A single phenylalanine, on a greasy helix near the start of the target chain, lies beneath three helices of our 85-residue minibinder. The target is a KIB1-4 beta-propeller domain-containing protein from Brassiceae. Every structure and outcome here is computed, not measured.

Target sequence: MNIHEGFLSLLKLFMSLILNQPPKLCLRKPVLVRCSPLHHSNGYSSASLPQSQTLPLTIFCADPCRPHLVRAMVRRGGDMDALDYEMPSDFLEVTKMIGTSNGWITSLVDGIVQIREHPGKNPRQVRTIFLPPHVTLPLCQAQMATNVAMSSSSPLKEECAVAVKFLGPQLSICKPAQSNADREWINIRISNPCFFSSPVMYSEKEDMFRIVGSGGHLVGSWDLGKHKYTPKIQRLQFQNLPELSEAKRELLYSSNTSEHLVESRTTGETFMVKWYKRTAKTIYGIERMETKALMVFKIDGEGNAVYTQDIGDLCIFLTRSESFCLPASSVRHMRPNRVKLMDVDEITVIDLAAQKWN

Starting binder: DIVEEALKKLAKMVKKKKGSKSYFYSKEEKKEIKEILKEVAKDKKDKKLVQKILTQAILYFYYNLHDEEEVEILWQILDILDNID

Folding the sequences together gives this model.
């Protein structure tokens, strides 16, 4: 049997058996979101940032569910845009967009991590960095990279470390600008399964890569100056939890939950966001994930995760792969004390002060 | 067909585990999964085909359905297949 001719038939069979119905292998049509060339931003983007420190171009998510196309949600300044990329056909089998940092796009092509500068105004002058292959992962497992984090604004900086998180869970760290052993992947198999699917972030304050575990009870931290280390584990205790009505309790317990760690560069505050979603159907019967609730916790220096509905003048941007915390004044069209959610099926803003649990 | 029969048996293992209180397979369940995969693993082409199918299923549940329990169940099966000599 030709492996390519039988693959889709067998995949469809397997998925239908697991789902008890034929899978809807959704190939999203290209949606070209025009980035209007506006000379007018709101007064916050230009006025609130130094000219030498422009906001990075960030892709919050990438969906490789289509042959030849990848959709990336991109932020620059205060605007969120959807950009569609046509990918070479060799991306169809093992290629995906992993994430972004500071205007650099990380993708996986045939098991090789590439870090590519977003083209901006001149696509012909795009710099691309090809990282070494992962020697400890089968090719199929290398495709399970879920996000990327970088320790500085550019992978071209000598000391920048790039961390890639894999399901399974594994953390892999490389210094792309090095020409010595530090350019090779350091592959860390994470023994505690609570870190299976949560994204890695870089804490500038702690100078460490950090992952919050499922449930939000543990944080693992990896020191950049020490390779192949067991992480430092911090236990979190929840404080100030709201009283939940029976309906709200049932809603939260029946929801799919993810945990996200985010750090504010301006205040040094660390927050954990618990993001609750449930499957919902459209009137056309298509299943999608819909946000049902958020909980934001401020993590203090003593290991307390304190529930809050007030993050002051800050706002949080949340995707599956990367999260930011910025002053609302630096972001066009954002009010303070909000979380903006960017997911495959959903773009919405939650007012933290307006949440009710009764 | 060897691959098709293995996939049918794996689907039963997935559905059974999804209905349980723990989404981590026991040592006994992992032995059962390894036995299902034994014949697939003997042929390099069949092994790669099943690896590819499991990978795409995992990505579908992760990105499209946000179903982390199903992802972890399927990943354990893929890991067993990857480590069969």
């Amino acid at each position: 049997m030709n492996i390519h001719e039988g693959f889709l038939s067998l995949l469809k069979l397997f998925m239908s058996l697991i789902l008890n119905q034929p899978p809807k292998l959704c190939l999203r049509k290209p949606v070209l979101v025009r980035c209007s060339p506006l000379h007018h931003s709101n007064g916050y983007s230009s006025a609130s940032l130094p000219q030498s420190q422009t906001l990075p171009l960030t892709i919050f998510c990438a969906d490789p569910c289509r042959p030849h196309l990848v959709r990336a949600m991109v932020r620059r300044g205060g605007d969120m845009d959807a950009l569609d990329y046509e990918m070479p056909s060799d991306f169809l089998e093992v290629t995906k967009m992993i994430g972004t940092s500071n205007g650099w796009i990380t993708s996986l092509v045939d098991g090789i991590v590439q870090i590519r500068e977003h083209p901006g105004k001149n696509p012909r002058q795009v710099r691309t960095i090809f990282l070494p292959p992962h020697v400890t992962l089968p090719l199929c497992q290398a495709q399970m990279a879920t996000n990327v984090a970088m320790s500085s604004s550019s992978p071209l900086k000598e000391e920048c470390a790039v961390a890639v998180k894999f399901l399974g869970p594994q953390l892999s760290i490389c210094k792309p600008a090095q020409s010595n052993a530090d350019r090779e992947w350091i592959n860390i198999r994470i023994s505690n399964p609570c870190f299976f699917s949560s994204p890695v972030m870089y804490s500038e304050k702690e100078d460490m890569f950090r992952i919050v575990g499922s449930g939000g009870h543990l944080v693992g931290s990896w020191d950049l100056g020490k390779h192949k280390y067991t992480p430092k584990i911090q236990r979190l205790q929840f404080q100030n939890l709201p009283e939940l009505s029976e309906a709200k309790r049932e809603l939260l317990y029946s929801s799919n939950t993810s945990e996200h760690l985010v750090e504010s560069r301006t205040t040094g505050e660390t927050f954990m966001v618990k993001w609750y979603k449930r499957t919902a159907k459209t009137i056309y019967g298509i299943e999608r994930m819909e946000t049902k609730a958020l909980m934001v916790f401020k993590i203090d220096g003593e290991g307390n995760a304190v529930y809050t509905q007030d993050i002051g003048d800050l706002c949080i941007f949340l995707t599956r792969s990367e999260s930011f915390c910025l002053p609302a004044s630096s972001v066009r069209h954002m009010r303070p004390n909000r979380v903006k959610l960017m997911d495959v099926d959903e773009i919405t803003v939650i007012d933290l002060a307006a949440q009710k649990w009764n | 067909d060897i691959v098709e029969e293995a996939l049918k048996k794996l689907a039963k293992m997935v559905k059974k585990k999804k209905g349980s209180k723990s989404y981590f397979y026991s040592k006994e369940e992992k032995k059962e999964i390894k036995e299902i995969l034994k014949e697939v693993a003997k042929d390099k082409k069949d092994k790669k085909l099943v690896q590819k199918i499991l990978t795409q299923a995992i990505l579908y549940f992760y990105y499209n359905l946000h179903d982390e329990e199903e992802v972890e169940i399927l990943w354990q099966i893929l890991d067993i297949l990857d480590n069969i000599d």

That residue is target Phe14. Its helix forms one part of the site, and the propeller's loops and strands form the other. Substitutions always refer to the binder, and each trial builds on the current lead.

## Trial 1: L10A+K15R

The thing to know about L10A+K15R is that it strengthens the predicted interaction. Binder position 10 only grazes target Phe14 with either side chain. Arg15 still rests on target Ile18 but lacks the lysine's hydrogen bond to Asn20. Elsewhere, binder Lys48 gains a salt bridge to target Asp90, which may help. Both substitutions carry forward.

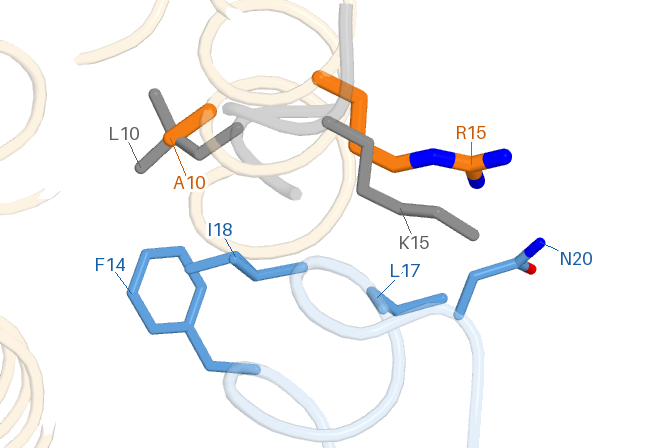
K15R and L10A near target Phe14, Ile18 and Asn20, with old side chains gray, new ones orange and target residues blue. These views use one predicted model apiece and draw its polar contacts as dashes; only those that persist from model to model count as bonds in the text.

## Trial 2: Q56E+E68N

Here is the binder carrying Q56E+E68N, which is predicted to outperform the current lead. Glu56 lies against target Phe7 and Leu11, as glutamine did. Position 68 sheds its charge and trades hydrogen bonds to target Ser197 and Ser214 for one to the Thr257 backbone. A short, neutral amide may suit this polar corner. We keep both.

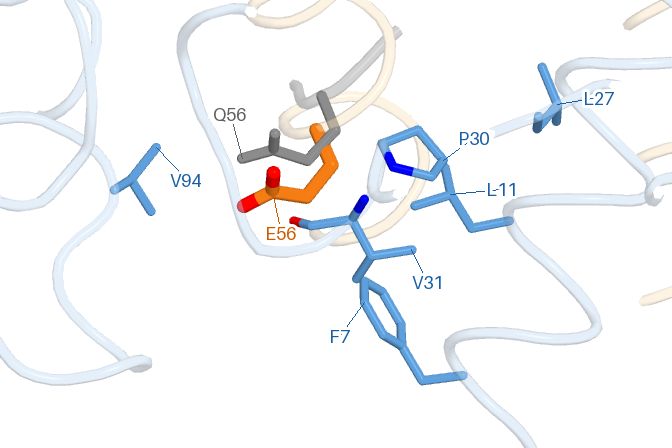
Q56E with target Phe7 and Leu11.

## Trial 3: L7Y+E72Q

For the L7Y+E72Q variant, the predicted affinity declines. Tyr7 still meets target Leu10 and Phe14, and Gln72 still meets Phe196. But binder Lys8 and Leu49 lose contacts with the target helix, so perhaps the bulkier ring disturbs neighboring packing.

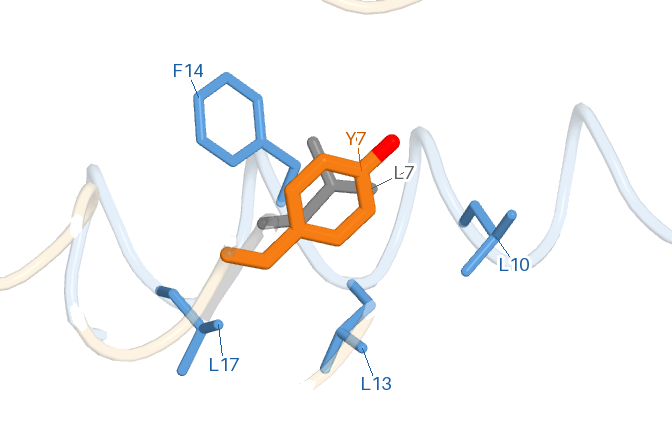
L7Y with target Leu10 and Phe14.

## Trial 4: R15Y+N64T+E72G

R15Y+N64T+E72G leaves the modelled interaction about where it was. Tyr15 gives up arginine's contacts with target Leu17, Ile18 and Asn20, while position 64 still only brushes Met289. Gly72 nearly lets go of target Phe196. New contacts from binder Lys18 and Phe24 may compensate. The lead stays.

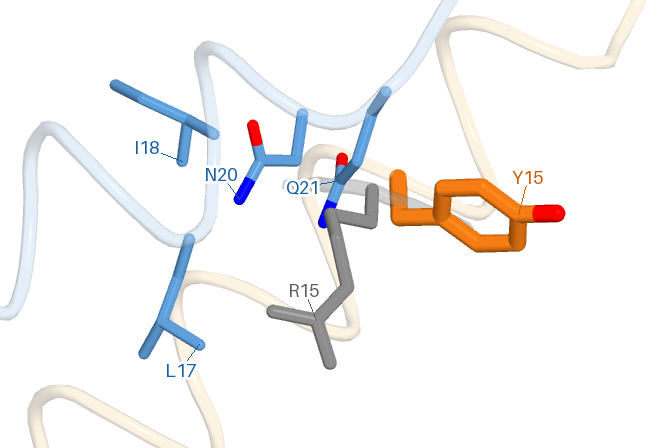
R15Y with target Leu17, Ile18 and Asn20.

## Trial 5: R15K+K52E+E72Q

With R15K+K52E+E72Q, the binder roughly matches the current lead in predicted binding, and we keep none of them. Lys15 hydrogen-bonds to target Asn20, and Gln72 stays on Phe196. Position 52 reverses its charge yet remains on target Phe7, suggesting that the side chain's carbon stretch makes this contact.

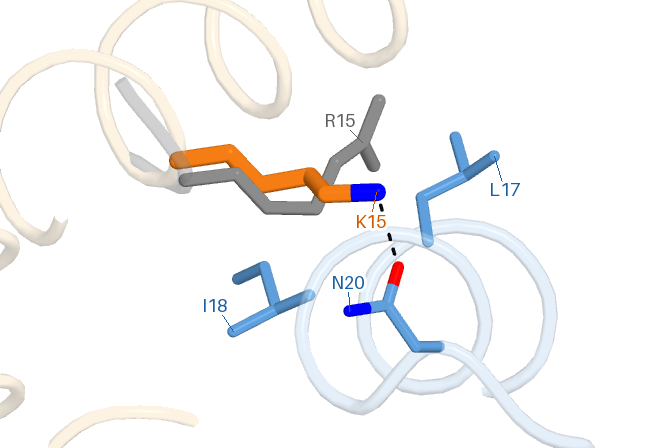
R15K with target Leu17, Ile18 and Asn20.

## Trial 6: R15A+F61I

For R15A+F61I, the computed affinity holds steady, so the lead stands. Ala15 has no lasting target contact, another sign that arginine's contacts are dispensable. Ile61 loses the phenylalanine's reach to target Ile18 but retains Met15 and Leu19. A smaller hydrophobe apparently serves on this oily patch.

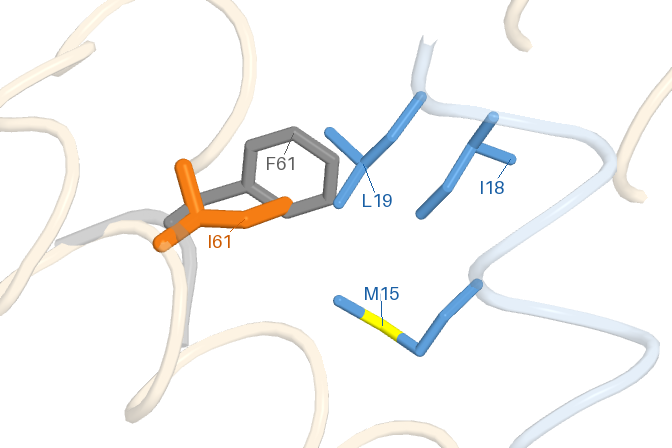
F61I with target Met15, Ile18 and Leu19.

## Trial 7: E72Q+D82N

E72Q+D82N makes little difference to the predicted interaction and is set aside. Gln72 keeps target Phe196. Asn82 keeps Pro138 but loses aspartate's hydrogen bond to target Gln141, which binder Trp75 now bonds instead. With E72Q appearing in two neutral variants, suspicion in trial 3 falls on L7Y.

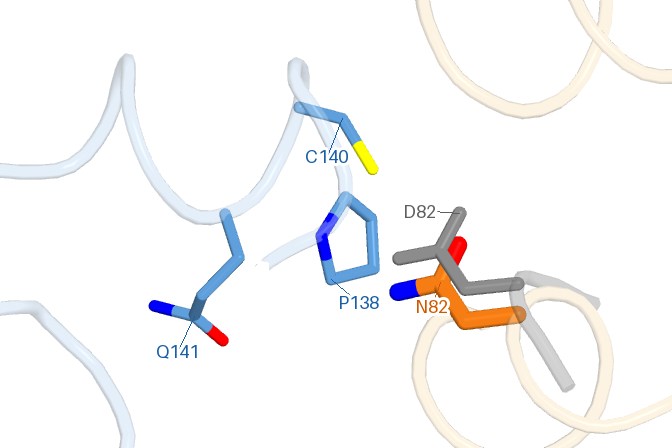
D82N with target Pro138 and Gln141.

## Trial 8: N64Q+H66G

The binder carrying N64Q+H66G is expected to bind about as well as the current lead, which remains. Gln64, like asparagine, only skims the target. Gly66 forfeits histidine's contacts with target Asn256, Met289 and Arg320. Next door, binder Asp67 gains a hydrogen bond to target Ser197, possibly offsetting that loss.

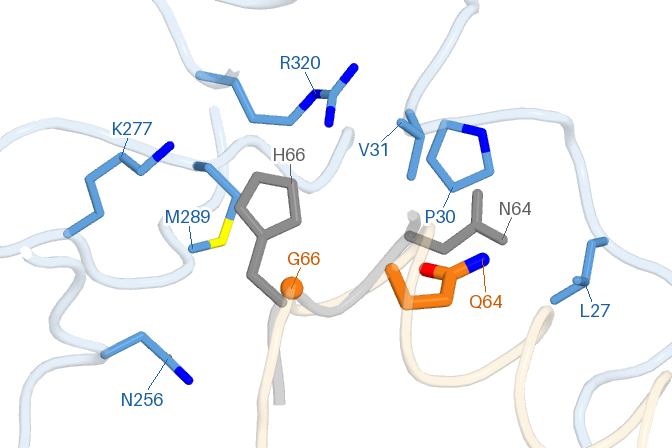
N64Q and H66G with target Asn256, Met289 and Arg320.

## Trial 9: K8R+L54F+E70M

For K8R+L54F+E70M, the predicted affinity improves. Arg8 spans target Leu13 and Leu17, where lysine reached only Leu17. Phe54 replaces leucine against target Phe14, offering a broader, aromatic surface. Met70 removes a charge near the nonpolar target Ile18, though contact remains faint. Binder Tyr62 and Tyr63 also gain propeller contacts. We cannot divide the credit, and all three substitutions carry forward.

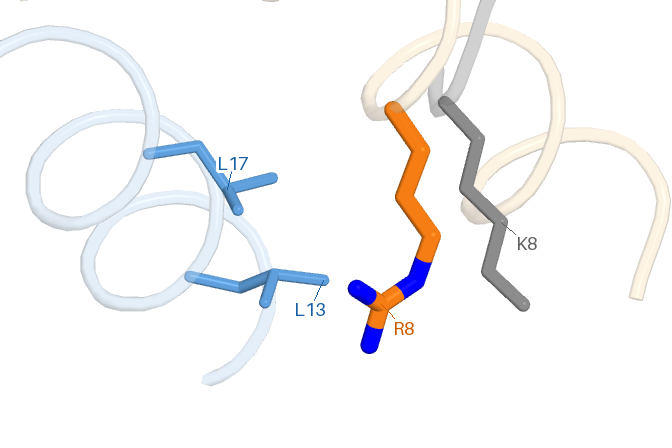
K8R with target Leu13 and Leu17.

## Trial 10: L59A+Y63G+M70L

The thing to know about L59A+Y63G+M70L is that it greatly weakens the predicted interaction. Positions 59 and 70 lose contacts that were already faint. Tyr63 lay across target Asp63, Pro64, Thr146 and Arg320, whereas glycine hardly reaches Arg320, and the binder docks differently. Losing that ring is the likeliest cause, and glycine may also loosen the helix.

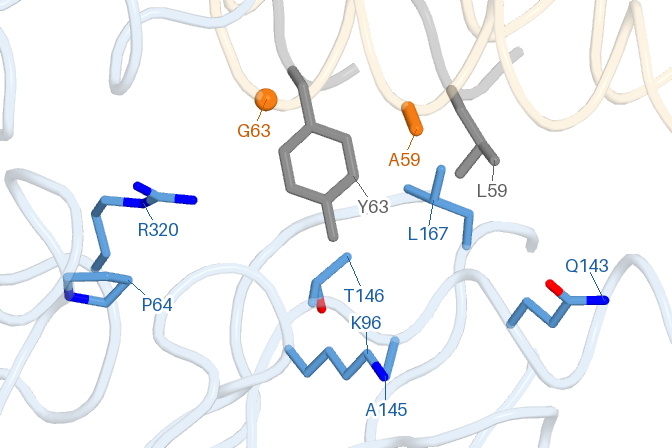
Y63G and L59A with target Pro64, Lys96, Thr146 and Arg320.

## Trial 11: A11M+R15W+D82V

Here is the binder carrying A11M+R15W+D82V, which falls far below the current lead in modelled binding. Met11 adds target Ile18 to alanine's contacts with Phe14 and Leu17. Trp15 also leans on Ile18, dropping the backbone bond to Leu17, and Val82 settles on target Pro138. Binder Arg8 and Val14 lose contacts, so the added bulk may crowd the target helix.

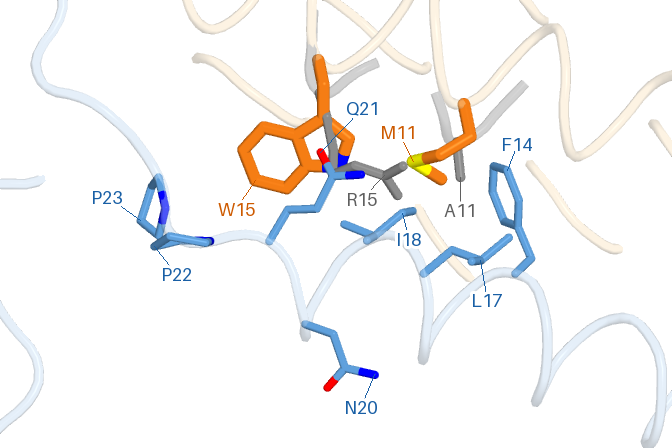
A11M and R15W with target Phe14, Leu17 and Ile18.

## Trial 12: F24Q+K52S+E72L

For F24Q+K52S+E72L, the computed affinity drops sharply. Gln24 still meets target Pro193, but without an aromatic face, while Leu72 sits more firmly on Phe196. Ser52 no longer reaches target Phe7, which both lysine and glutamate covered. The binder shifts, plausibly because it has less nonpolar support at positions 24 and 52.

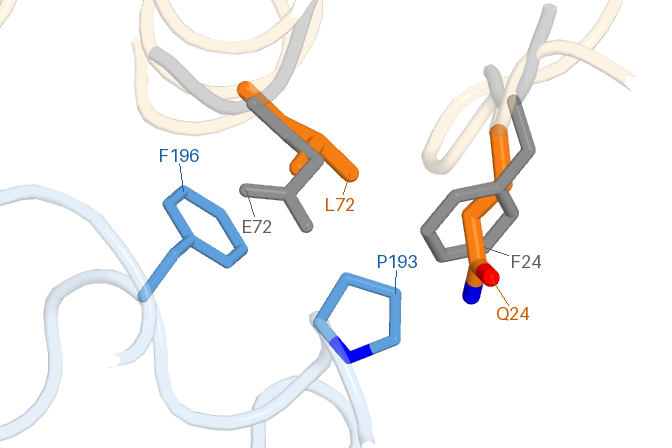
E72L and F24Q with target Pro193 and Phe196.

## Trial 13: E56K+N68D

E56K+N68D severely weakens the predicted interaction. Lys56 leaves target Phe7 and Leu11 and only grazes Glu93. In the current lead, Asn68 hydrogen-bonds to target Ser214 and Arg320. Aspartate loses both bonds and puts a negative charge near target Glu259. Repulsion and lost packing could each explain why the binder shifts.

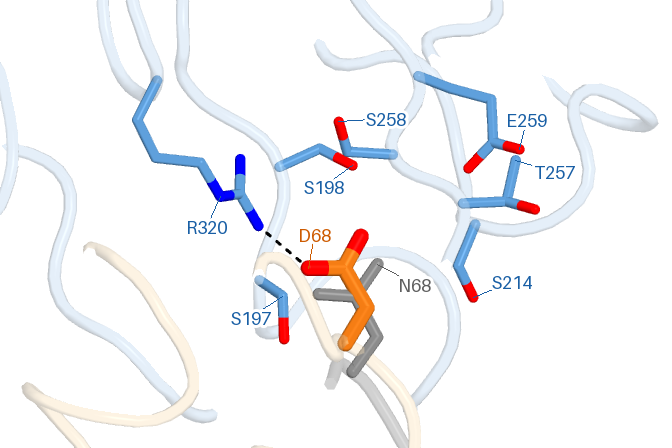
N68D with target Ser214, Glu259 and Arg320.

## Trial 14: L49F+L65I+L74F

With L49F+L65I+L74F, the binder is predicted to underperform the current lead by a wide margin. Phe49 keeps leucine's partners, target Phe7 and Leu10, and Phe74 likewise keeps Phe14 and Ile18. Ile65 retains its backbone bond to target Asn256 but loses Met289. The binder shifts, perhaps because the rings overfill spaces that fit leucine.

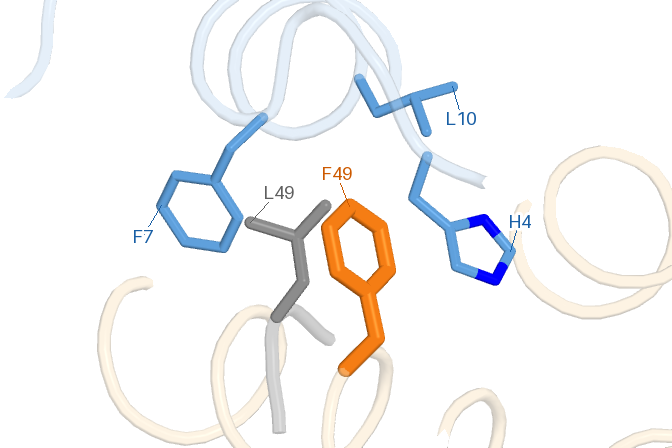
L49F with target Phe7 and Leu10.

## Trial 15: K52G+H66I

For K52G+H66I, the expected affinity declines. Gly52 scarcely contacts target Phe7. Ile66 lies against target Asn256, Lys277 and Met289, losing histidine's contacts with Trp275 and Arg320 and its hydrogen bond to Asp343. An earlier lead tolerated losing histidine, so the shortened position 52 is a reasonable suspect, though neither substitution is tested alone.

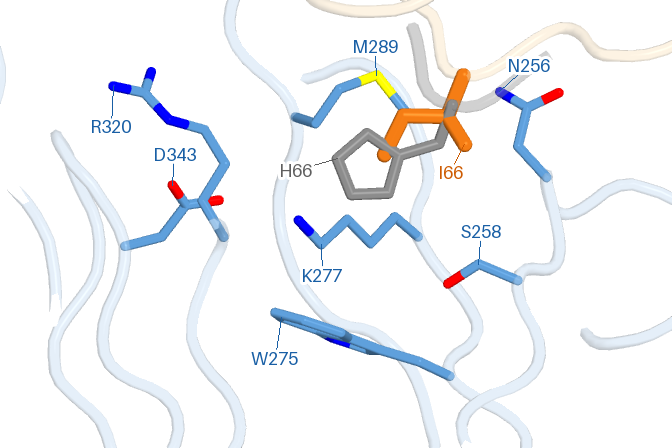
H66I with target Trp275, Lys277, Met289 and Asp343.

## What this target wants

The best design comes from trial 9. It carries K8R+L10A+K15R+L54F+Q56E+E68N+E70M and is predicted to bind far better than the start, with a confidently modelled interface.

Final binder: DIVEEALRKAAKMVRKKKGSKSYFYSKEEKKEIKEILKEVAKDKKDKKLVQKIFTEAILYFYYNLHDNEMVEILWQILDILDNID

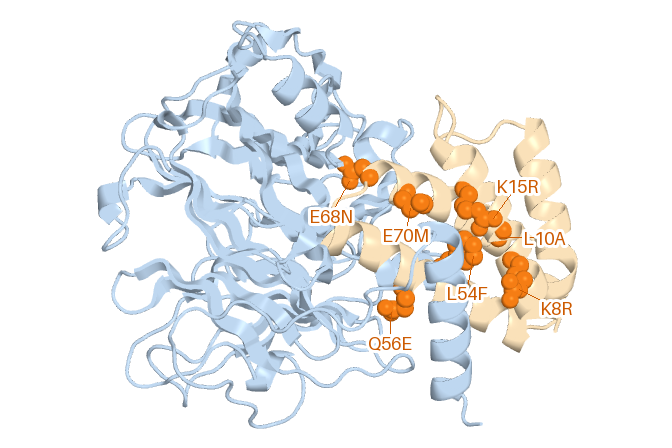
The final complex, with the target pale blue, the binder pale orange and side chains changed from the start as orange spheres.

The predictions favor a snug hydrophobic cradle for the target's Phe14 helix, built from binder Leu7, Ala11, Leu49, Ile53, Phe54, Ala57, Leu74 and a hydrophobe at 61. Long side chains at 8, 52 and 56 line its edges, with either charge apparently acceptable at 52 and glutamate preferred to lysine at 56.

On the propeller side, they favor keeping the binder's aromatic Phe24, Tyr62, Tyr63 and Trp75, and neutral, hydrogen-bonding Asn68. Positions 15, 64 and 72 seem more forgiving.

Because the substitutions come in groups, the warnings are inferences: avoid extra bulk at 7, 11, 49 and 74, tiny side chains at 52 and 63, and negative charge near target Glu259.